An exposed β-strand beside a helix poses a mixed chemical problem. The strand offers backbone groups for hydrogen bonding, while the surrounding side chains range from oily to charged, and a binder has to accommodate them all. Here that surface belonged to an Activator of Hsp90 ATPase homologue 1/2-like C-terminal domain-containing protein from Pseudomonadota, and its partner was a 72-residue minibinder. All the structures and binding effects that follow were computed, and none was measured.

The target sequence: MITLHHAIKIAAPRAAVYHALTDIAQMAAWHAGKVEGEIAEGAILTLRPKSDTHFSWRTETLEANARIVQTSLVETDSQPGKTLTFTLADLDDGRTLVALSHGEWAPNDAHLPFCNTYWGEVLFHLKNFLESA

The starting binder: GMSIEEFIERLMKAIEESDEKLDNFLVSYIQSEDSVEIWLTDEDGNEVLSFTYYAEEDTEESLEEFFELLKQ

Co-folded model of the target and the binder:
């Protein structure tokens, strides 16, 4: 079993990054497709990058400005039972290191390359949104 | 000893402390039992660098090699 890991530096404070990742109106401004639901412990977020595809996440843990843990739901196109974690850390210059992990995957899972590419695109969109403000 | 977890920890710390080439790259890795594969992606989606650390290798020497490749 393996876990995908990504990290990117964003020129914004942790609070701004956290807000962009947890506020539905903010997320709708930078995430491709439709964003529905709510990000609060126990709540369900649904992402619709295309009209016939959707992913749903239940938020398990919110640590303000620091950490978001979500689980994929089995009733959607999401891979069921996988954990998605965002961790935010301050850099010395006021920027934020955003770390993402998503797993666990079988090494030969056919979805793994597509999911890896998807998270890379998401993180660059987030970076561009926050650094344009 | 010199574990994959130690290599990742030191790499991530070096990334946090760097203010140069790594500022605009996405850092990605996949950890296996005896190795970790790392790659850097630029904002256009191009792979800039790929590197594999194997658990039997010296961590400090491997980190130095990673950053030497990045300078190129």

In the starting model, binder Val27 and Tyr29 paired their backbones with target Ala7 and His5. Binder Leu26 lay between that strand and the target's helix, while the binder's first helix and following loop met target Lys9 and its neighbours. This design was the first reference, the best so far, and substitutions were carried forward only when a variant outranked the reference.

## Variant 1: Helix, strand and loop

S18A, V27I, Y29R and E43N together came out behind in the prediction. Binder Arg29 kept the tyrosine's contacts with target His5, and Ile27 added packing against target Ala7. However, binder Asp23 lost its salt bridge to target Lys9. With contacts both gained and lost, no single cause stood out.

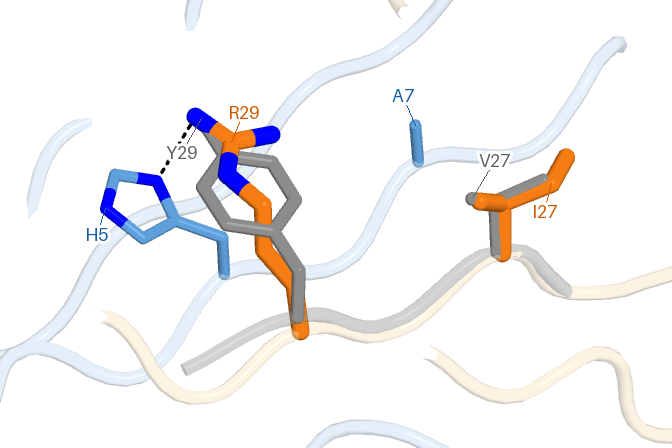
Y29R and V27I beside target His5 and Ala7, with old side chains in gray, new ones in orange and target residues in blue. These views use one predicted model apiece and draw its polar contacts as dashes; the text goes by what most predictions agree on, which may be fewer bonds.

## Variant 2: Glycine in a loop

D19G left the prediction about level. Binder Asp19 had only grazed target Lys9, whereas the glycine backbone hydrogen-bonded to both Lys9 and Arg95. The salt bridge from binder Asp23 to target Lys9 disappeared, so the changes may have cancelled.

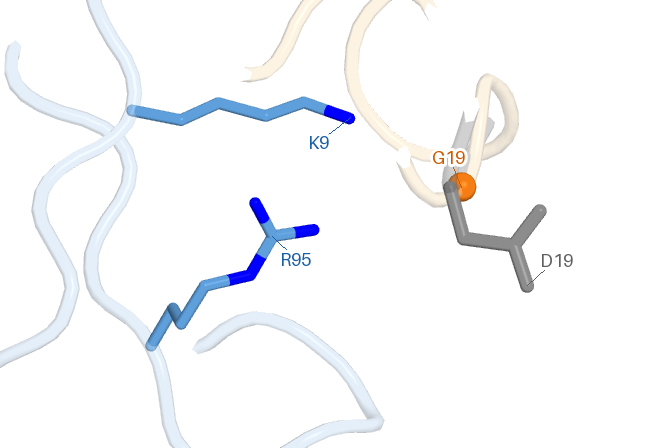
D19G with target Lys9 and Arg95.

## Variant 3: Two acidic residues

D42S with E43K gave a predicted loss. Binder position 42 still skimmed target Phe124, and Lys43 rested on that ring as glutamate had. The contacts offered no explanation, though making this loop more positive may have been unfavourable near a helix bearing target Lys127.

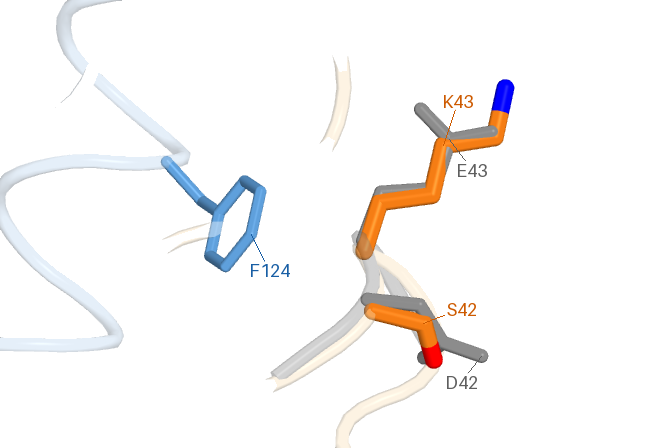
E43K and D42S near target Phe124.

## Variant 4: A hydroxyl at position 25

F25Y made little difference to the prediction. Either ring made only glancing contact with target Ala7, Ile8 and Phe124. A hydrogen bond appeared between binder Glu43 and target Asn128, but the starting design remained the reference.

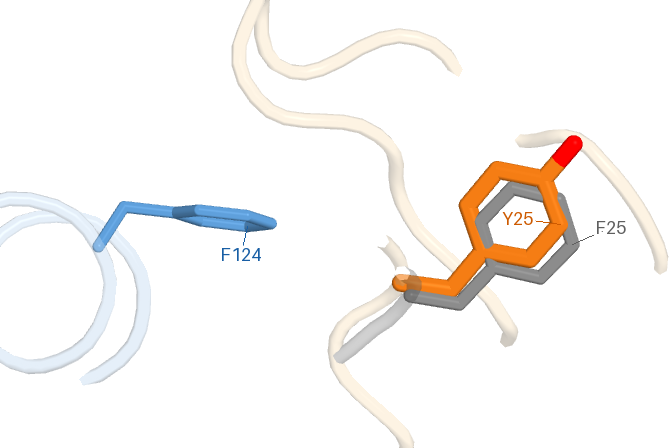
F25Y beside target Phe124.

## Variant 5: Amides on the strand

The combination of F25W, S28N, Y29Q and T41V fell far behind in the prediction. Binder Asn28 added a hydrogen bond to target Asn116, and binder Gln31 paired with the backbone of target Thr3. Yet Gln29 lacked the tyrosine's side-chain hydrogen bond to target His5. That may have contributed, although four simultaneous substitutions left the cause open.

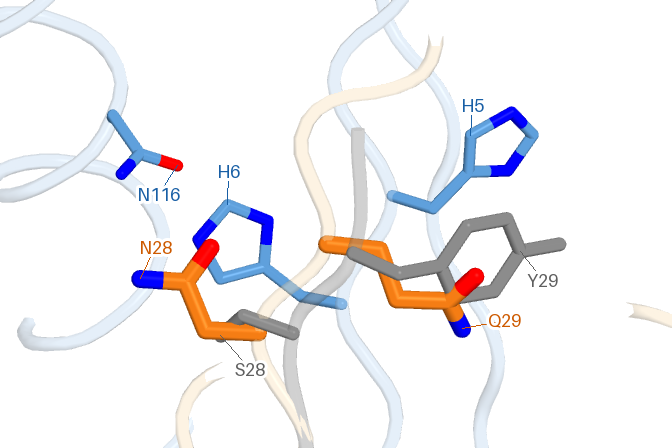
Y29Q and S28N with target His5, His6 and Asn116.

## Variant 6: Valine at position 26

L26V produced a predicted gain and became the reference. Leucine had touched target His6, Gly120, Leu123 and Phe124, and valine exchanged Gly120 for Ile8. Elsewhere, binder Trp39 now packed against target Leu4 and hydrogen-bonded to target Asn116, while binder Glu43 bonded to target Asn128.

Why might a smaller side chain have helped? Valine branches at its β-carbon and suits strands, and its shorter reach plausibly let the surrounding surfaces settle together while still filling the hydrophobic pocket.

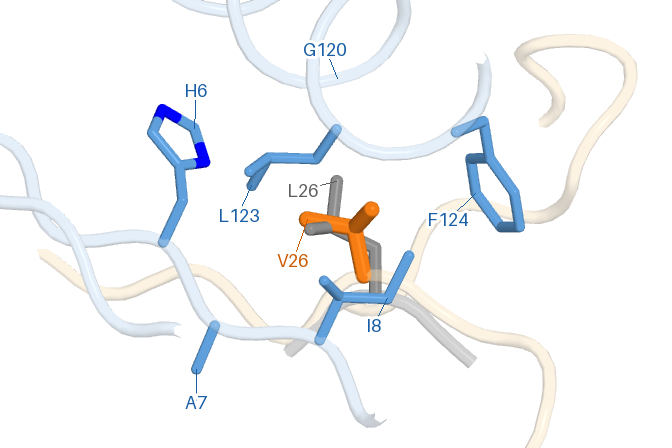
L26V among target His6, Ala7, Ile8, Gly120, Leu123 and Phe124.

## Variant 7: Positions 4 and 25

I4T and F25Y came out ahead in the prediction, and both joined Val26 in the reference. Binder position 4 had no lasting target contact before or after, and position 25 stayed at the fringe, so the contacts did not explain the gain. F25Y alone had been neutral, but on a design with Leu26, which left the credit unassigned.

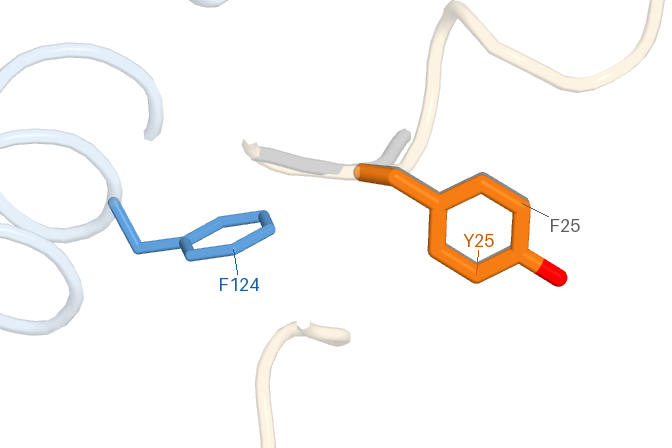
F25Y next to target Phe124.

## Variant 8: Proline at position 16

I15V, E16P, Y29H and E43K brought a large predicted loss. Binder Pro16 kept contact with target Leu91 but not Leu97, His29 lacked the side-chain hydrogen bond to target His5, and Lys43 lacked the one to target Asn128. Binder Trp39 also left target Leu4. Proline has no backbone amide hydrogen and may have strained the helix as well.

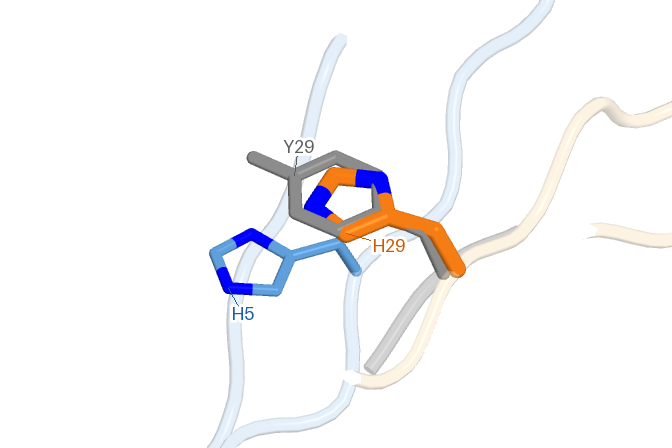
Y29H beside target His5.

## Variant 9: Two tryptophans

With E16W and Y25W, the design landed far behind in the prediction. Binder Trp16 touched target Leu91 but gave up Leu97, and Trp25 remained peripheral. Binder Val26 lost target His6, and binder Trp39 lost target Leu4, suggesting that the added bulk disturbed packing some distance away.

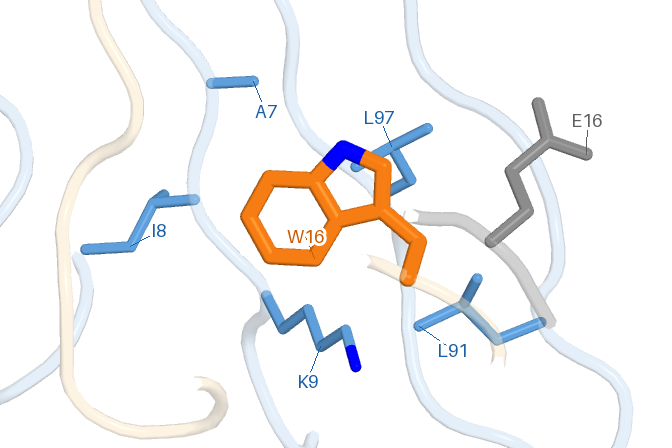
E16W with target Ala7, Ile8, Lys9, Leu91 and Leu97.

## Variant 10: Aromatics and serines

E16W, V27Y, T41S and E43S led to a large predicted loss. This time binder Trp16 hydrogen-bonded to the backbone of target Asp90, and Tyr27 leaned on target Ala7. But Ser43 made no bond to target Asn128, binder Val26 traded target His6 for Gly120, and binder Trp39 lost its links to target Leu4 and Asn116. The new contacts apparently could not compensate.

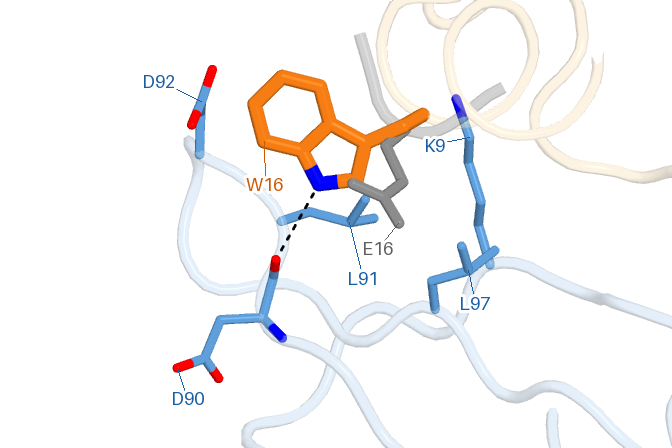
E16W with target Lys9, Asp90, Leu91, Asp92 and Leu97.

## Variant 11: A charge at position 31

Q31E was roughly neutral in the prediction and was not kept. Glutamine and glutamate both merely brushed target Ile2, so the new charge probably remained in water.

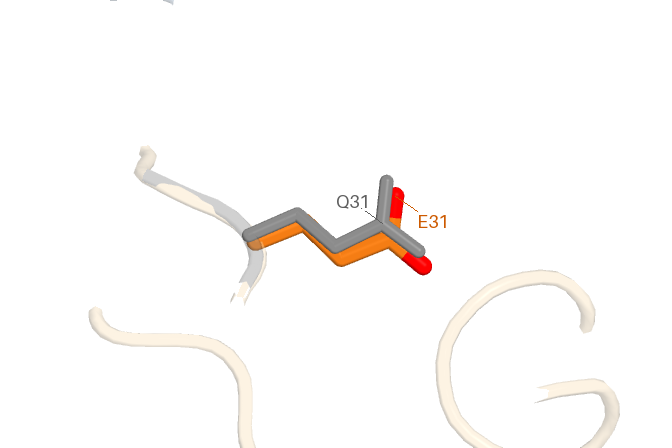
Q31E, with no target residue close enough to be drawn.

## Variant 12: Proline at position 15

I15P, V27A, Y29K and E43A came out far behind in the prediction. The binder shifted on the target. Its residue 15 lost the backbone hydrogen bond to target Lys9, and its Glu16 left target Leu91 and Leu97. The side-chain bonds to target His5 and Asn128 also vanished. Binder Met12 found target Leu97, among other new contacts, but the rearranged interface seemed a poor exchange.

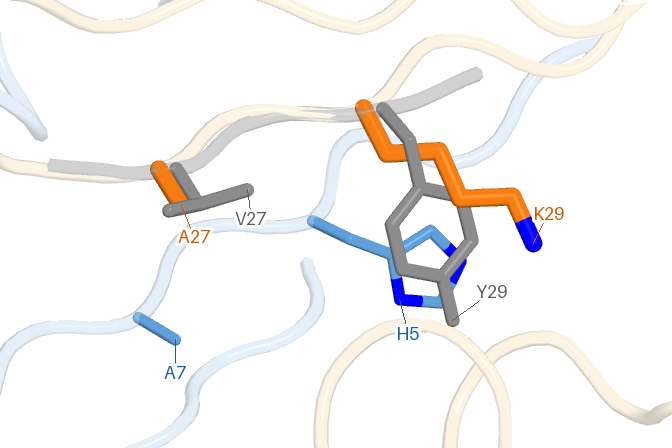
Y29K and V27A beside target His5 and Ala7.

## Variant 13: Threonine and histidine

For V26T with Y29H, the predicted loss was large. Binder Thr26 retained only target Phe124 among valine's partners, and His29 again lacked the side-chain bond to target His5. Binder Trp39 and Glu43 lost the contacts that had arrived with valine. Threonine has nearly valine's shape, so its hydroxyl may have suited the oily pocket poorly, though Y29H could have shared the blame.

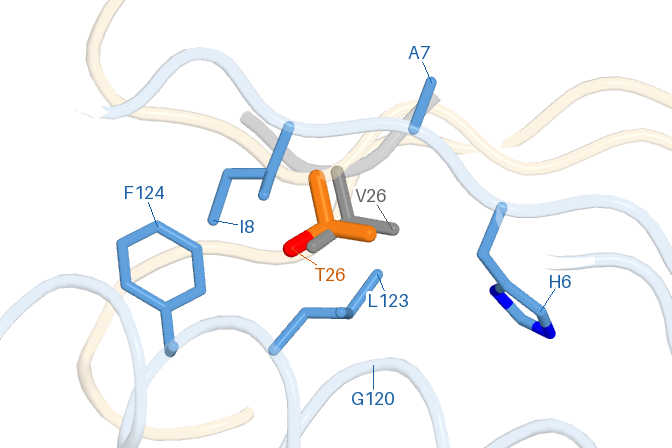
V26T among target His6, Ala7, Ile8, Gly120, Leu123 and Phe124.

## Variant 14: Alanine at position 26

V26A alone put the design far behind in the prediction. Alanine touched target Phe124 but no longer His6, Ile8 or Leu123. Binder Trp39 again lost its links to target Leu4 and Asn116, as did binder Glu43 to target Asn128. With this position isolated, the likely reading was a narrow size preference: alanine left the pocket underfilled, while leucine was longer than ideal.

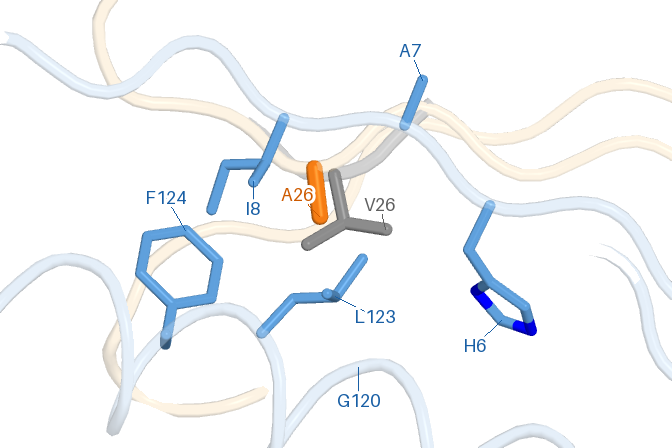
V26A among target His6, Ala7, Ile8, Gly120, Leu123 and Phe124.

## Variant 15: Either side of the strand

E16H, D19G, K21L and S32Y delivered a predicted gain, and all four entered the reference. Binder His16 stayed on target Leu91 and hydrogen-bonded to the backbone of target Asp90, while binder Ile15 took over the packing against target Leu97. The Gly19 backbone bonded to target Lys9 and Arg95, and binder Asp23 again lost its bridge to that lysine.

Binder Tyr32 reached target Ile2, where serine had made no lasting contact, and Leu21 stayed off the interface. D19G alone had been neutral earlier, so the gain may have come from its companions or from the combination.

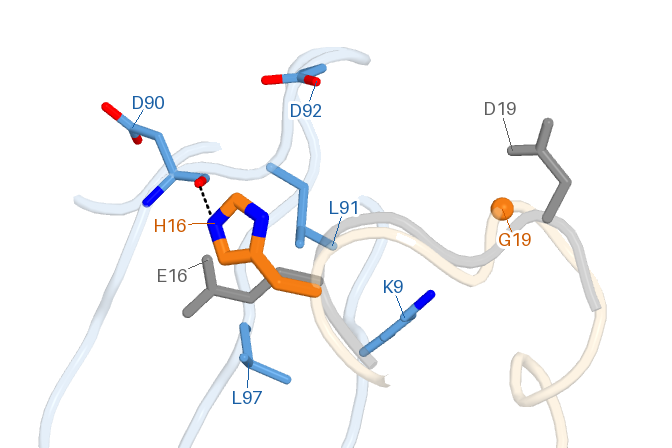
E16H and D19G with target Lys9, Asp90, Leu91, Asp92 and Leu97.

## Variant 16: Moving the rings

S18Q, N24Y, Y25I and E43F resulted in a large predicted loss. The binder could not be placed reliably, so its new contacts were unknown. In the reference, binder Ser18 and Glu43 had hydrogen-bonded to target Lys9 and Asn128, and a phenylalanine side chain could not have preserved the latter bond.

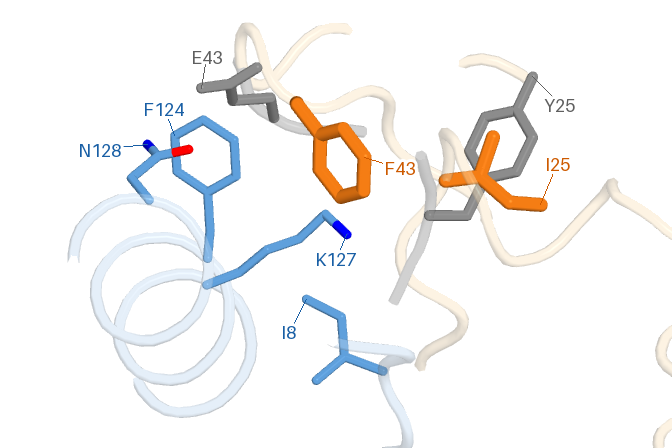
E43F and Y25I with target Ile8, Phe124, Lys127 and Asn128.

## Variant 17: Reversing a loop charge

D23K, V26I, Q31L and T41N trailed far behind in the prediction, again without a trustworthy binding position. Binder Asp23 had formed a salt bridge with target Arg95, which lysine would be expected to repel. Isoleucine might also have crowded valine's pocket, but neither effect was tested alone.

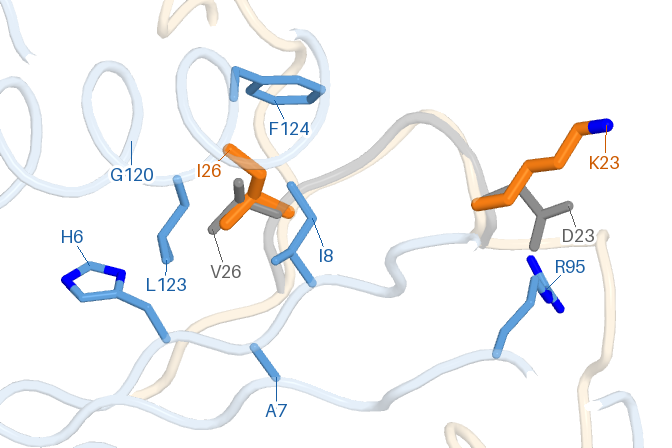
V26I and D23K laid onto the reference's pose, with target His6, Ala7, Ile8, Arg95, Gly120, Leu123 and Phe124.

## Variant 18: Positions 8 and 31

I8V with Q31E ran about even in the prediction, and the reference stood. Binder position 8 had no persistent target contact with either side chain, and position 31 still only grazed target Ile2.

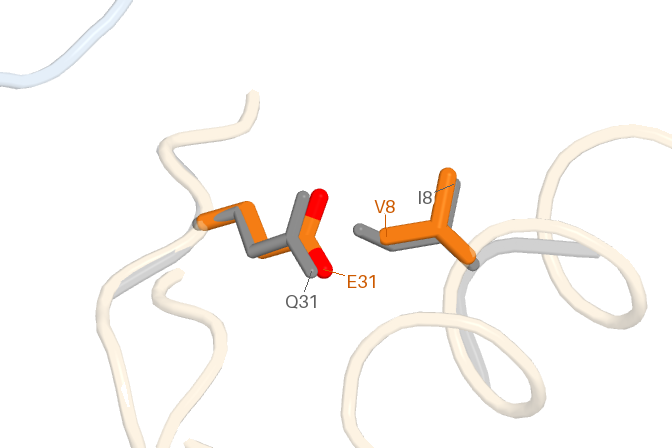
Q31E and I8V, with no target residue near enough to be drawn.

## Variant 19: Across both strands

S18Y, S28Q, W39N and E43S came out behind in the prediction. Binder Tyr18 held target Lys9 through its backbone, and Gln28 added packing against target His6 and a bond to the backbone of target Asn116. However, Asn39 kept none of tryptophan's contacts with target Leu4 and Asn116, and Ser43 lost the bond to target Asn128. Those losses plausibly outweighed the additions.

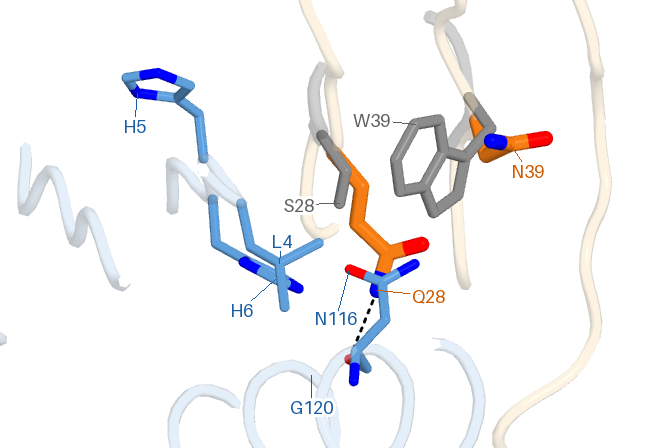
S28Q and W39N with target Leu4, His5, His6, Asn116 and Gly120.

## What the predictions favoured

The best design was variant 15, carrying I4T, E16H, D19G, K21L, F25Y, L26V and S32Y. It came out far ahead of the start in the prediction, with a confidently modelled interface.

Its sequence: GMSTEEFIERLMKAIHESGELLDNYVVSYIQYEDSVEIWLTDEDGNEVLSFTYYAEEDTEESLEEFFELLKQ

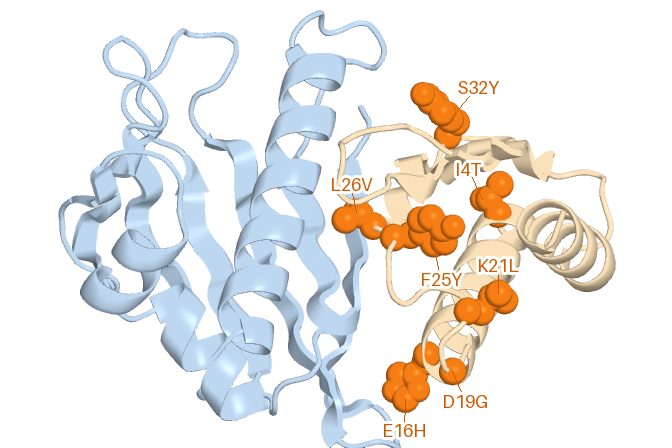
The final complex, with the target in pale blue, the binder in pale orange and side chains that differ from the start as orange spheres.

So what did this target want? The predictions favoured a binder strand paired through positions 27 and 29 with target Ala7 and His5, and a compact, nonpolar valine at position 26. That valine was the best-supported preference, since single substitutions placed it ahead of both leucine and alanine.

The evidence for its neighbours came from combined substitutions. It favoured binder Tyr29 for packing and hydrogen bonding with target His5, the broad ring of Trp39 against target Leu4 and Asn116, and Glu43 lying on target Phe124 while bonding to Asn128. Binder Ser28 bonded to target His6, and binder Ile30 and Tyr32 covered target Ile2. At the other end, binder Ile15 and His16 covered target Leu97 and Leu91, small residues at 18 and 19 offered hydrogen bonds to target Lys9, and acidic Asp23 met target Arg95.

The predictions argued against alanine at binder position 26 and, less directly, against a polar residue there, proline in the contacting helix, tryptophan at 16 or 25, and lysine at 23 or 43. Extra contacts alone were a poor guide, since several variants gained some, lost established ones and came out behind in the prediction.